Student: The target is an MTH1187 family thiamine-binding protein from an uncultured Bacteroides species.

Target sequence: MSVIMEFAIFPIDKGEHVSQYVKKVVEMIDTLPCKSQLTPMGTIVECDTMDECLAVISKANAILEQDAERVYCTATFDNKPGKKDQMEHKIKAVRGE

Starting minibinder: GSEEELKRIAVEKGFYEAFDIVQKYPEIAFDLYLEMYKKYGKPWVAILALEFLKDPKEREEKIKKVPYREVREALRRYQ

Tutor: Every structure and binding effect we discuss is predicted by computation, and none is measured.

Student: The first variant is E12->I + F15->E + Y16->A. Binder E12 grazes target P40. Binder F15 lies against target A8, F10, M41 and G42, with a backbone hydrogen bond to P40. Binder Y16 touches target V22, V26, L38 and G42 and hydrogen-bonds to T43. What is your verdict?

Tutor: Very unfavourable; predicted binding falls sharply. Binder E15 keeps the backbone bond but leaves target A8 and F10, while binder A16 hardly reaches the target and I12 makes no steady contact. Stripping two rings from a nonpolar surface probably costs most, though the changes are not separated.

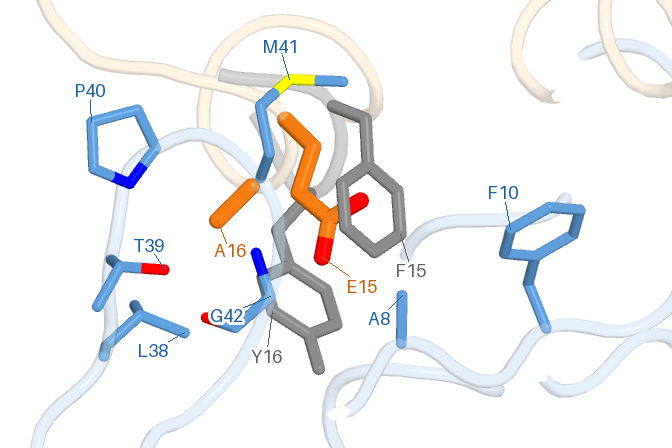
F15->E and Y16->A near target A8, F10, L38 and M41, with old side chains gray, new ones orange and target residues blue. Throughout, dashed lines are the polar contacts of just the one model drawn; the discussion ignores those that don't recur across predictions.

Student: Next is F15->L + I47->V + L48->F. On the binder's fourth helix, I47 touches target F10, I12 and Y72, and L48 touches target F10. Is the effect on affinity positive, negative or null?

Tutor: Strongly negative, in the prediction. Binder F48 adds target V18, but binder L15 loses target A8, F10 and G42, and binder V47 has no lasting contact. The smaller side chains likely leave the target's strands poorly covered.

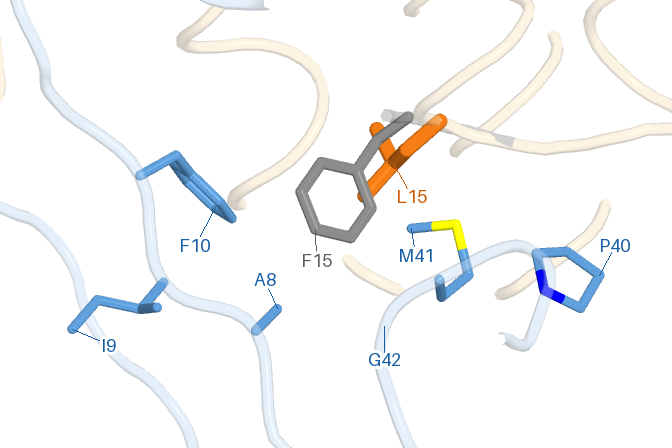
F15->L beside target A8, F10, P40 and M41.

Student: With only F15->P, replacing the ring that lies on target F10 and M41, is the binder stronger or weaker?

Tutor: Weaker, as modelled. Proline touches only target M41, and the backbone bond to target P40 disappears, as does binder Y16's bond to target T43. Proline lacks both an aromatic ring and an amide hydrogen, which may explain the loss.

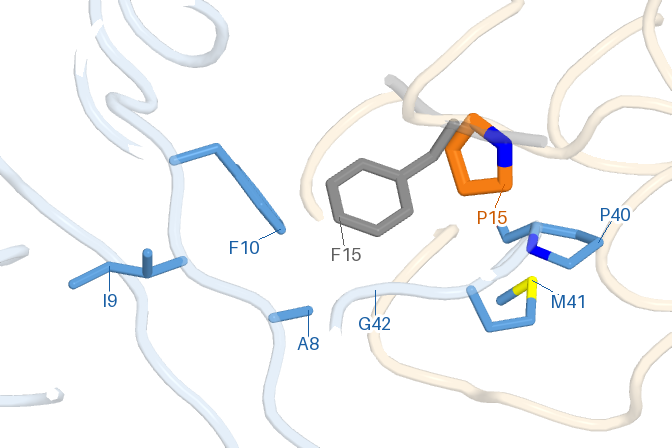
F15->P beside target F10, P40, M41 and G42.

Student: How does E12->K + I47->L + E51->I change affinity? Binder E12 skims target P40, and binder I47 meets target F10, I12 and Y72. Binder E51 hydrogen-bonds to target D13's backbone, close to its like charge.

Tutor: It is predicted to lower it. Binder L47 keeps the same partners, binder I51 touches target I12 and G15, and binder K12 has no steady partner. A hydrogen bond goes, but so does a likely repulsion, so the contacts give no clear explanation.

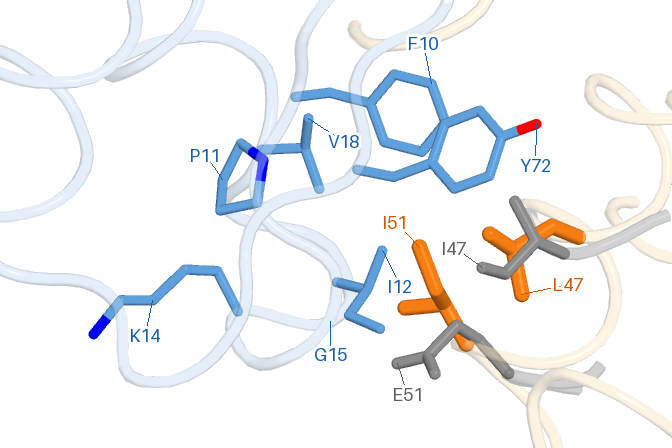
I47->L and E51->I near target F10, I12, G15 and Y72.

Student: Binder F19, on the second helix, sits against target F10, V18 and V22. If I introduce F19->L, does binding go down?

Tutor: No, predicted binding goes up, and this variant becomes the template. Leucine gives up target F10 and rests against V18, S19 and V22 on the target's helix. Binder E51 shifts its hydrogen bond from target D13 to G15, and binder F52 reaches target E16, although binder F15 loses target A8 and G42. A smaller, flexible side chain probably lets the helices settle together better.

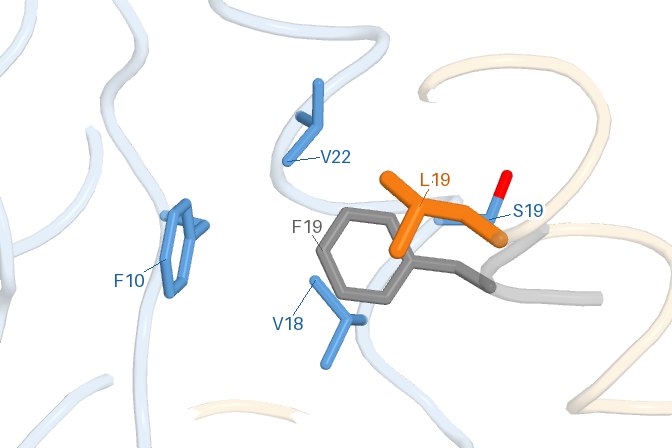
F19->L among target F10, V18, S19 and V22.

Student: Is Y16->W + V22->P + F52->Y likely to hurt that template? Binder Y16 covers target V22, V26 and L38 and hydrogen-bonds to G42 and T43. Binder V22 brushes target E16, and binder F52 rests on it.

Tutor: Yes, it is expected to hurt badly. Binder W16 shifts toward target A8 and M41, losing V26, L38 and the T43 bond. Binder Y52 retains target E16, while binder P22 makes no steady contact. The bulky tryptophan may fit poorly, or proline may distort the binder's second helix.

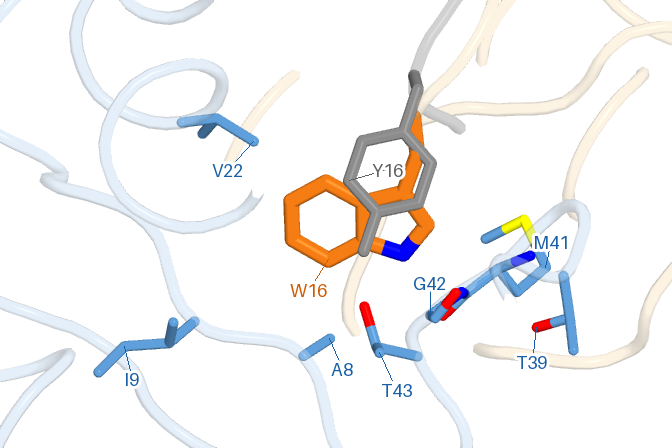
Y16->W near target A8, V22, M41, G42 and T43.

Student: What verdict would you give Y16->L alone, which replaces the tyrosine bonded to target G42 and T43?

Tutor: Neutral; predicted binding is flat, and the template keeps tyrosine. Leucine forms neither hydrogen bond and leans on target V22 and K23 instead. Those bonds seem dispensable when a sizeable nonpolar side chain still covers the target's helix.

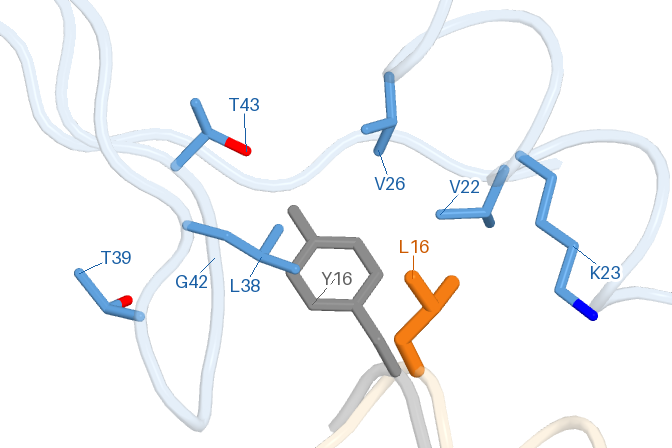
Y16->L near target V22, K23, V26, L38 and T43.

Student: Now K7->I + M36->I + W44->S. Binder K7 has no steady contact, binder M36 touches target M41, and binder W44 spans target A8, F10, M41, Y72 and T74. Positive, negative or null?

Tutor: Heavily negative in the prediction, with no reliable bound arrangement from which to read new contacts. Losing tryptophan's broad cover of the target's sheet is the likeliest cause, since serine is small and polar, but the other changes may contribute.

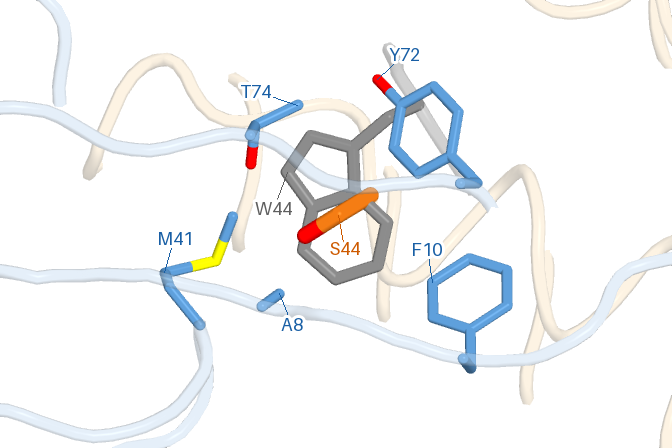
W44->S beside target A8, F10, M41, Y72 and T74.

Student: Binder L19 nestles against target V18, S19 and V22. Would L19->Y give a stronger or weaker binder?

Tutor: Much weaker, as computed. Tyrosine keeps only target V18, and the salt bridge between binder D20 and target K23 disappears. Since leucine also outdoes phenylalanine, this spot seems too tight for a ring, especially one carrying a hydroxyl.

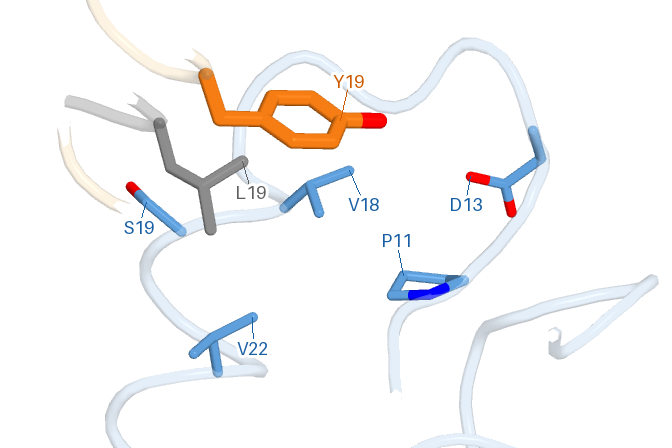
L19->Y near target V18, S19 and V22.

Student: In the template, binder F15 touches target F10 and M41 and bonds to P40 through the backbone. How does F15->Y change affinity?

Tutor: Predicted affinity is about unchanged, so phenylalanine stays. Tyrosine preserves those contacts and gains no hydrogen bond. The ring apparently does the work here, with room to spare for a hydroxyl.

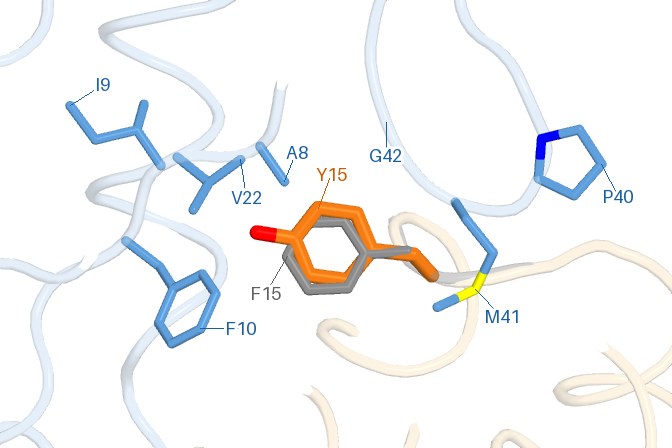
F15->Y beside target F10, P40 and M41.

Student: Binder Q23 lightly touches target E16, H17 and S19. On the binder's third helix, M36 meets target M41, and Y40 meets target P40 and M41. With Q23->R + M36->A + Y40->W, does binding go down?

Tutor: Yes, predicted binding drops. Binder R23 only skims the target and forms no salt bridge with its E16. Binder A36 loses contact, and binder W40 keeps target M41 but not P40. Thinner cover over that target loop is a plausible cause.

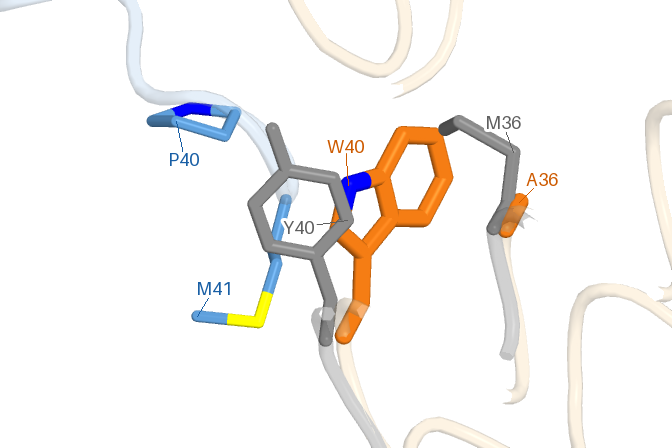
Y40->W and M36->A beside target P40 and M41.

Student: Is F15->Y + L19->F + E35->Y likely to hurt? Binder F15 lies on target F10 and M41, binder L19 on target V18, S19 and V22, and binder E35 has no steady partner.

Tutor: Yes, severely, by the prediction. Binder Y15 trades target F10 for A8, binder F19 keeps leucine's partners, and binder Y35 remains unengaged. F15->Y alone is neutral, so suspicion falls on restoring the ring at binder position 19, although the combination or E35->Y could also matter.

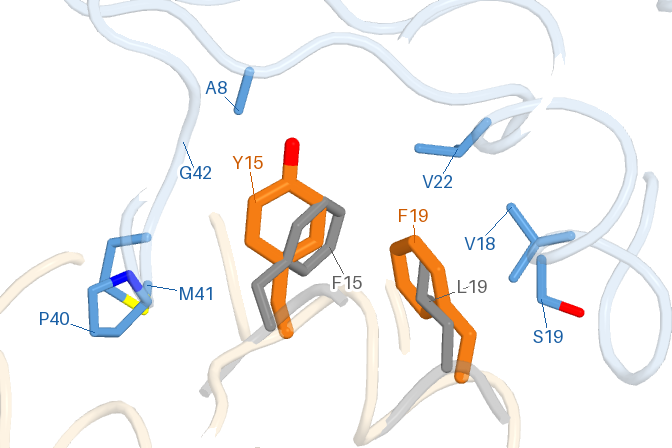
F15->Y and L19->F near target A8, V18, S19, V22 and M41.

Student: What about D20->L + L48->E + F52->V? Binder D20 hydrogen-bonds to target S19 and forms a salt bridge with target K23. Binder L48 touches target F10, and binder F52 touches target E16.

Tutor: Very unfavourable; predicted binding falls steeply, and the complex is too uncertain to describe new contacts. Burying a charged glutamate against target F10 would be costly, which makes L48->E a reasonable suspect, though it is not isolated.

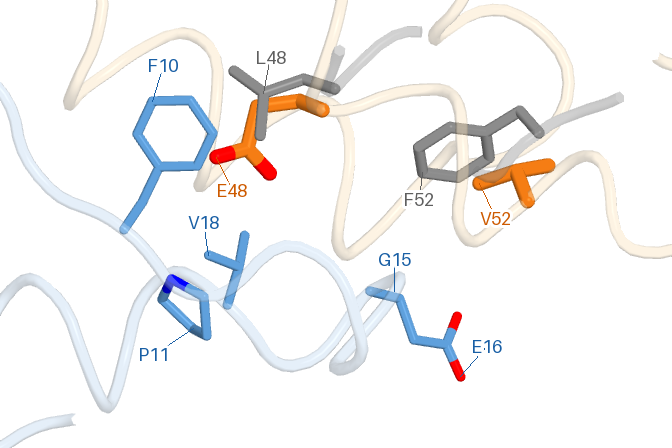
L48->E and F52->V near target F10, G15, E16 and V18.

Student: Take D20->Q alone, replacing the aspartate paired with target S19 and K23. Is that positive, negative or null?

Tutor: Null, as predicted, and aspartate stays. Glutamine merely brushes target S19, with neither the hydrogen bond nor the salt bridge. Those interactions probably add little, perhaps because water competes for the same polar groups.

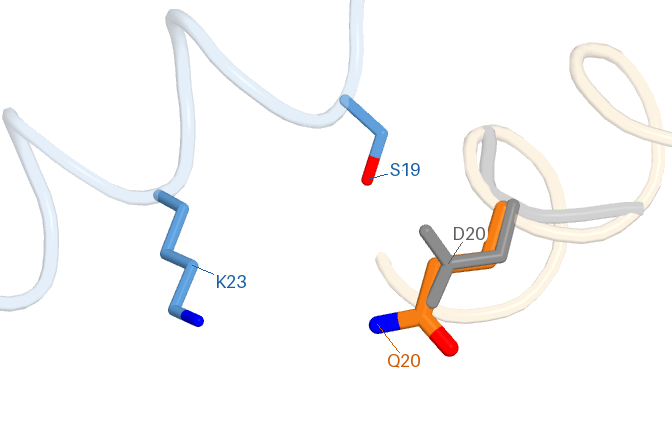
D20->Q beside target S19 and K23.

Student: Next comes Y16->V + E51->T + F52->D. Binder Y16 reaches target V22, V26, L38, G42 and T43. Binder E51 bonds to target G15's backbone, and binder F52 lies on target E16. Stronger or weaker?

Tutor: Weaker, in the model. Binder V16 touches only target K23 and L38, binder T51 moves to target I12, and binder D52 just grazes target G15. Valine may be too short to cover target V22 as leucine does, and aspartate may be unwelcome near the acidic target E16.

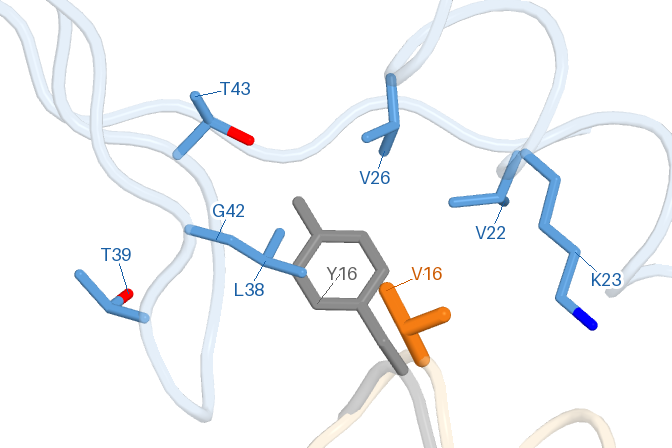
Y16->V near target V22, K23, V26 and L38.

Student: How does Q23->L + I47->M + E51->G change affinity? Binder Q23 skims target E16, H17 and S19, binder I47 now touches target I12 and Y72, and binder E51 bonds to target G15.

Tutor: It raises predicted affinity, and all three changes enter the template. Binder L23 settles against target E16 and H17, and binder M47 reaches target F10 as well as I12 and Y72. Binder G51 loses the hydrogen bond, but also removes a negative charge near target D13. Binder Y78 gains a backbone hydrogen bond with target R70. Closer nonpolar contact and less repulsion could both help, and no single change can take the credit.

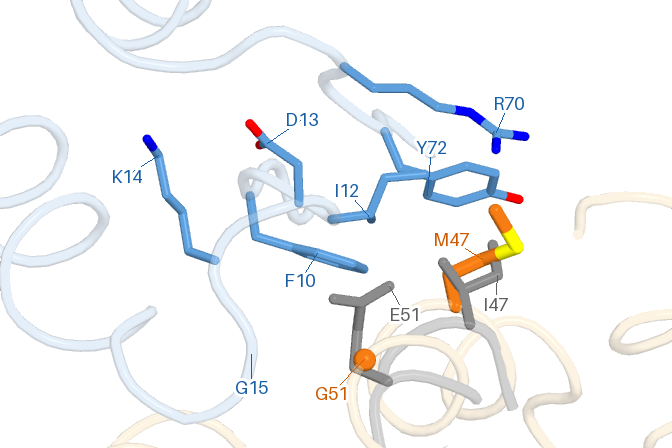
I47->M and E51->G near target F10, I12, D13, G15 and Y72.

Student: If I introduce F15->M + L19->I + Y40->Q there, does binding go down? Binder F15 touches target F10 and M41, binder L19 meets target V18, S19 and V22, and binder Y40 covers target P40 and M41.

Tutor: Yes, predicted binding drops a long way. Binder I19 keeps the same partners, but binder M15 swaps target M41 for A8, and binder Q40 loses target P40. Binder M36 also lets go of target M41. Removing two rings around that loop is a likely cause.

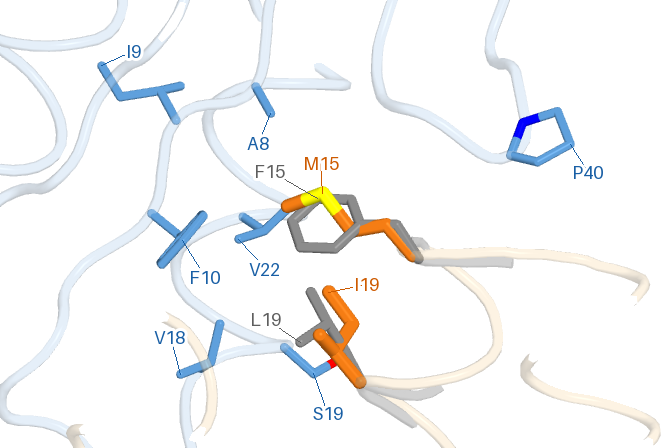
F15->M and L19->I near target A8, F10, V18, V22 and P40.

Student: Is Y40->A alone likely to hurt, given that the tyrosine lies over target P40 and M41?

Tutor: Yes, the predicted loss is large. Alanine still touches target M41 but not P40, while binder M36 loses target M41 and binder M47 loses target I12. Tyrosine probably caps the proline and steadies the wider interface. Tryptophan and glutamine here miss target P40 too, which fits that reading.

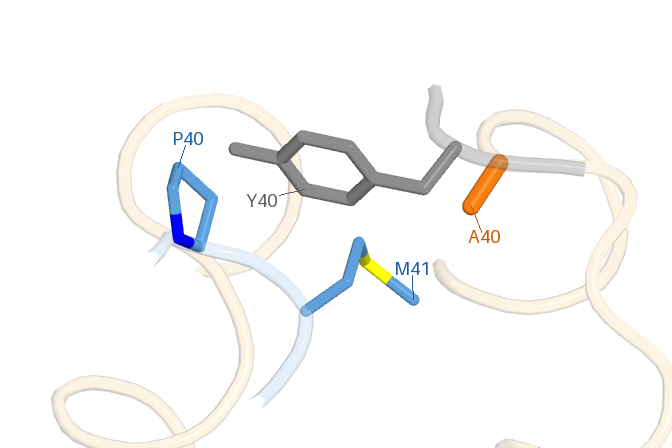
Y40->A beside target P40 and M41.

Student: Which design is best overall?

Tutor: The template carrying F19->L + Q23->L + I47->M + E51->G. It is predicted to bind far better than the start, with a confidently modelled interface.

Its sequence is: GSEEELKRIAVEKGFYEALDIVLKYPEIAFDLYLEMYKKYGKPWVAMLALGFLKDPKEREEKIKKVPYREVREALRRYQ

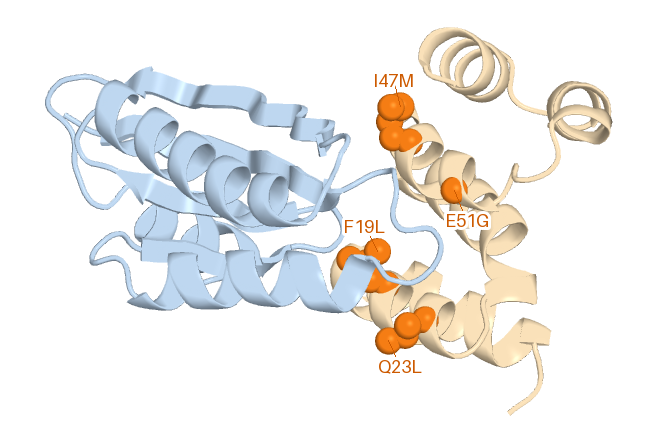
The final complex, with the target pale blue, the binder pale orange and side chains that differ from the start as orange spheres.

Student: So what does this target want from a binder?

Tutor: The predictions favor well-fitted nonpolar cover of the target's sheet, helix and neighbouring loops. Single changes support phenylalanine or tyrosine at binder position 15, against target F10 and M41; leucine at binder 19, against target V18, S19 and V22; and tyrosine at binder 40, over target P40 and M41. Binder 16 accepts tyrosine or leucine beside target V22.

Evidence from combined changes favors keeping binder W44 and L48 on the target's sheet, and using binder L23, M47 and G51 together around the loop from target I12 to H17. Binder D20's salt bridge and Y16's hydrogen bonds appear optional.

The predictions argue against proline at binder position 15, rings at 19 and alanine at 40. Less certainly, they also disfavor small or charged replacements for the binder side chains covering target F10 and M41.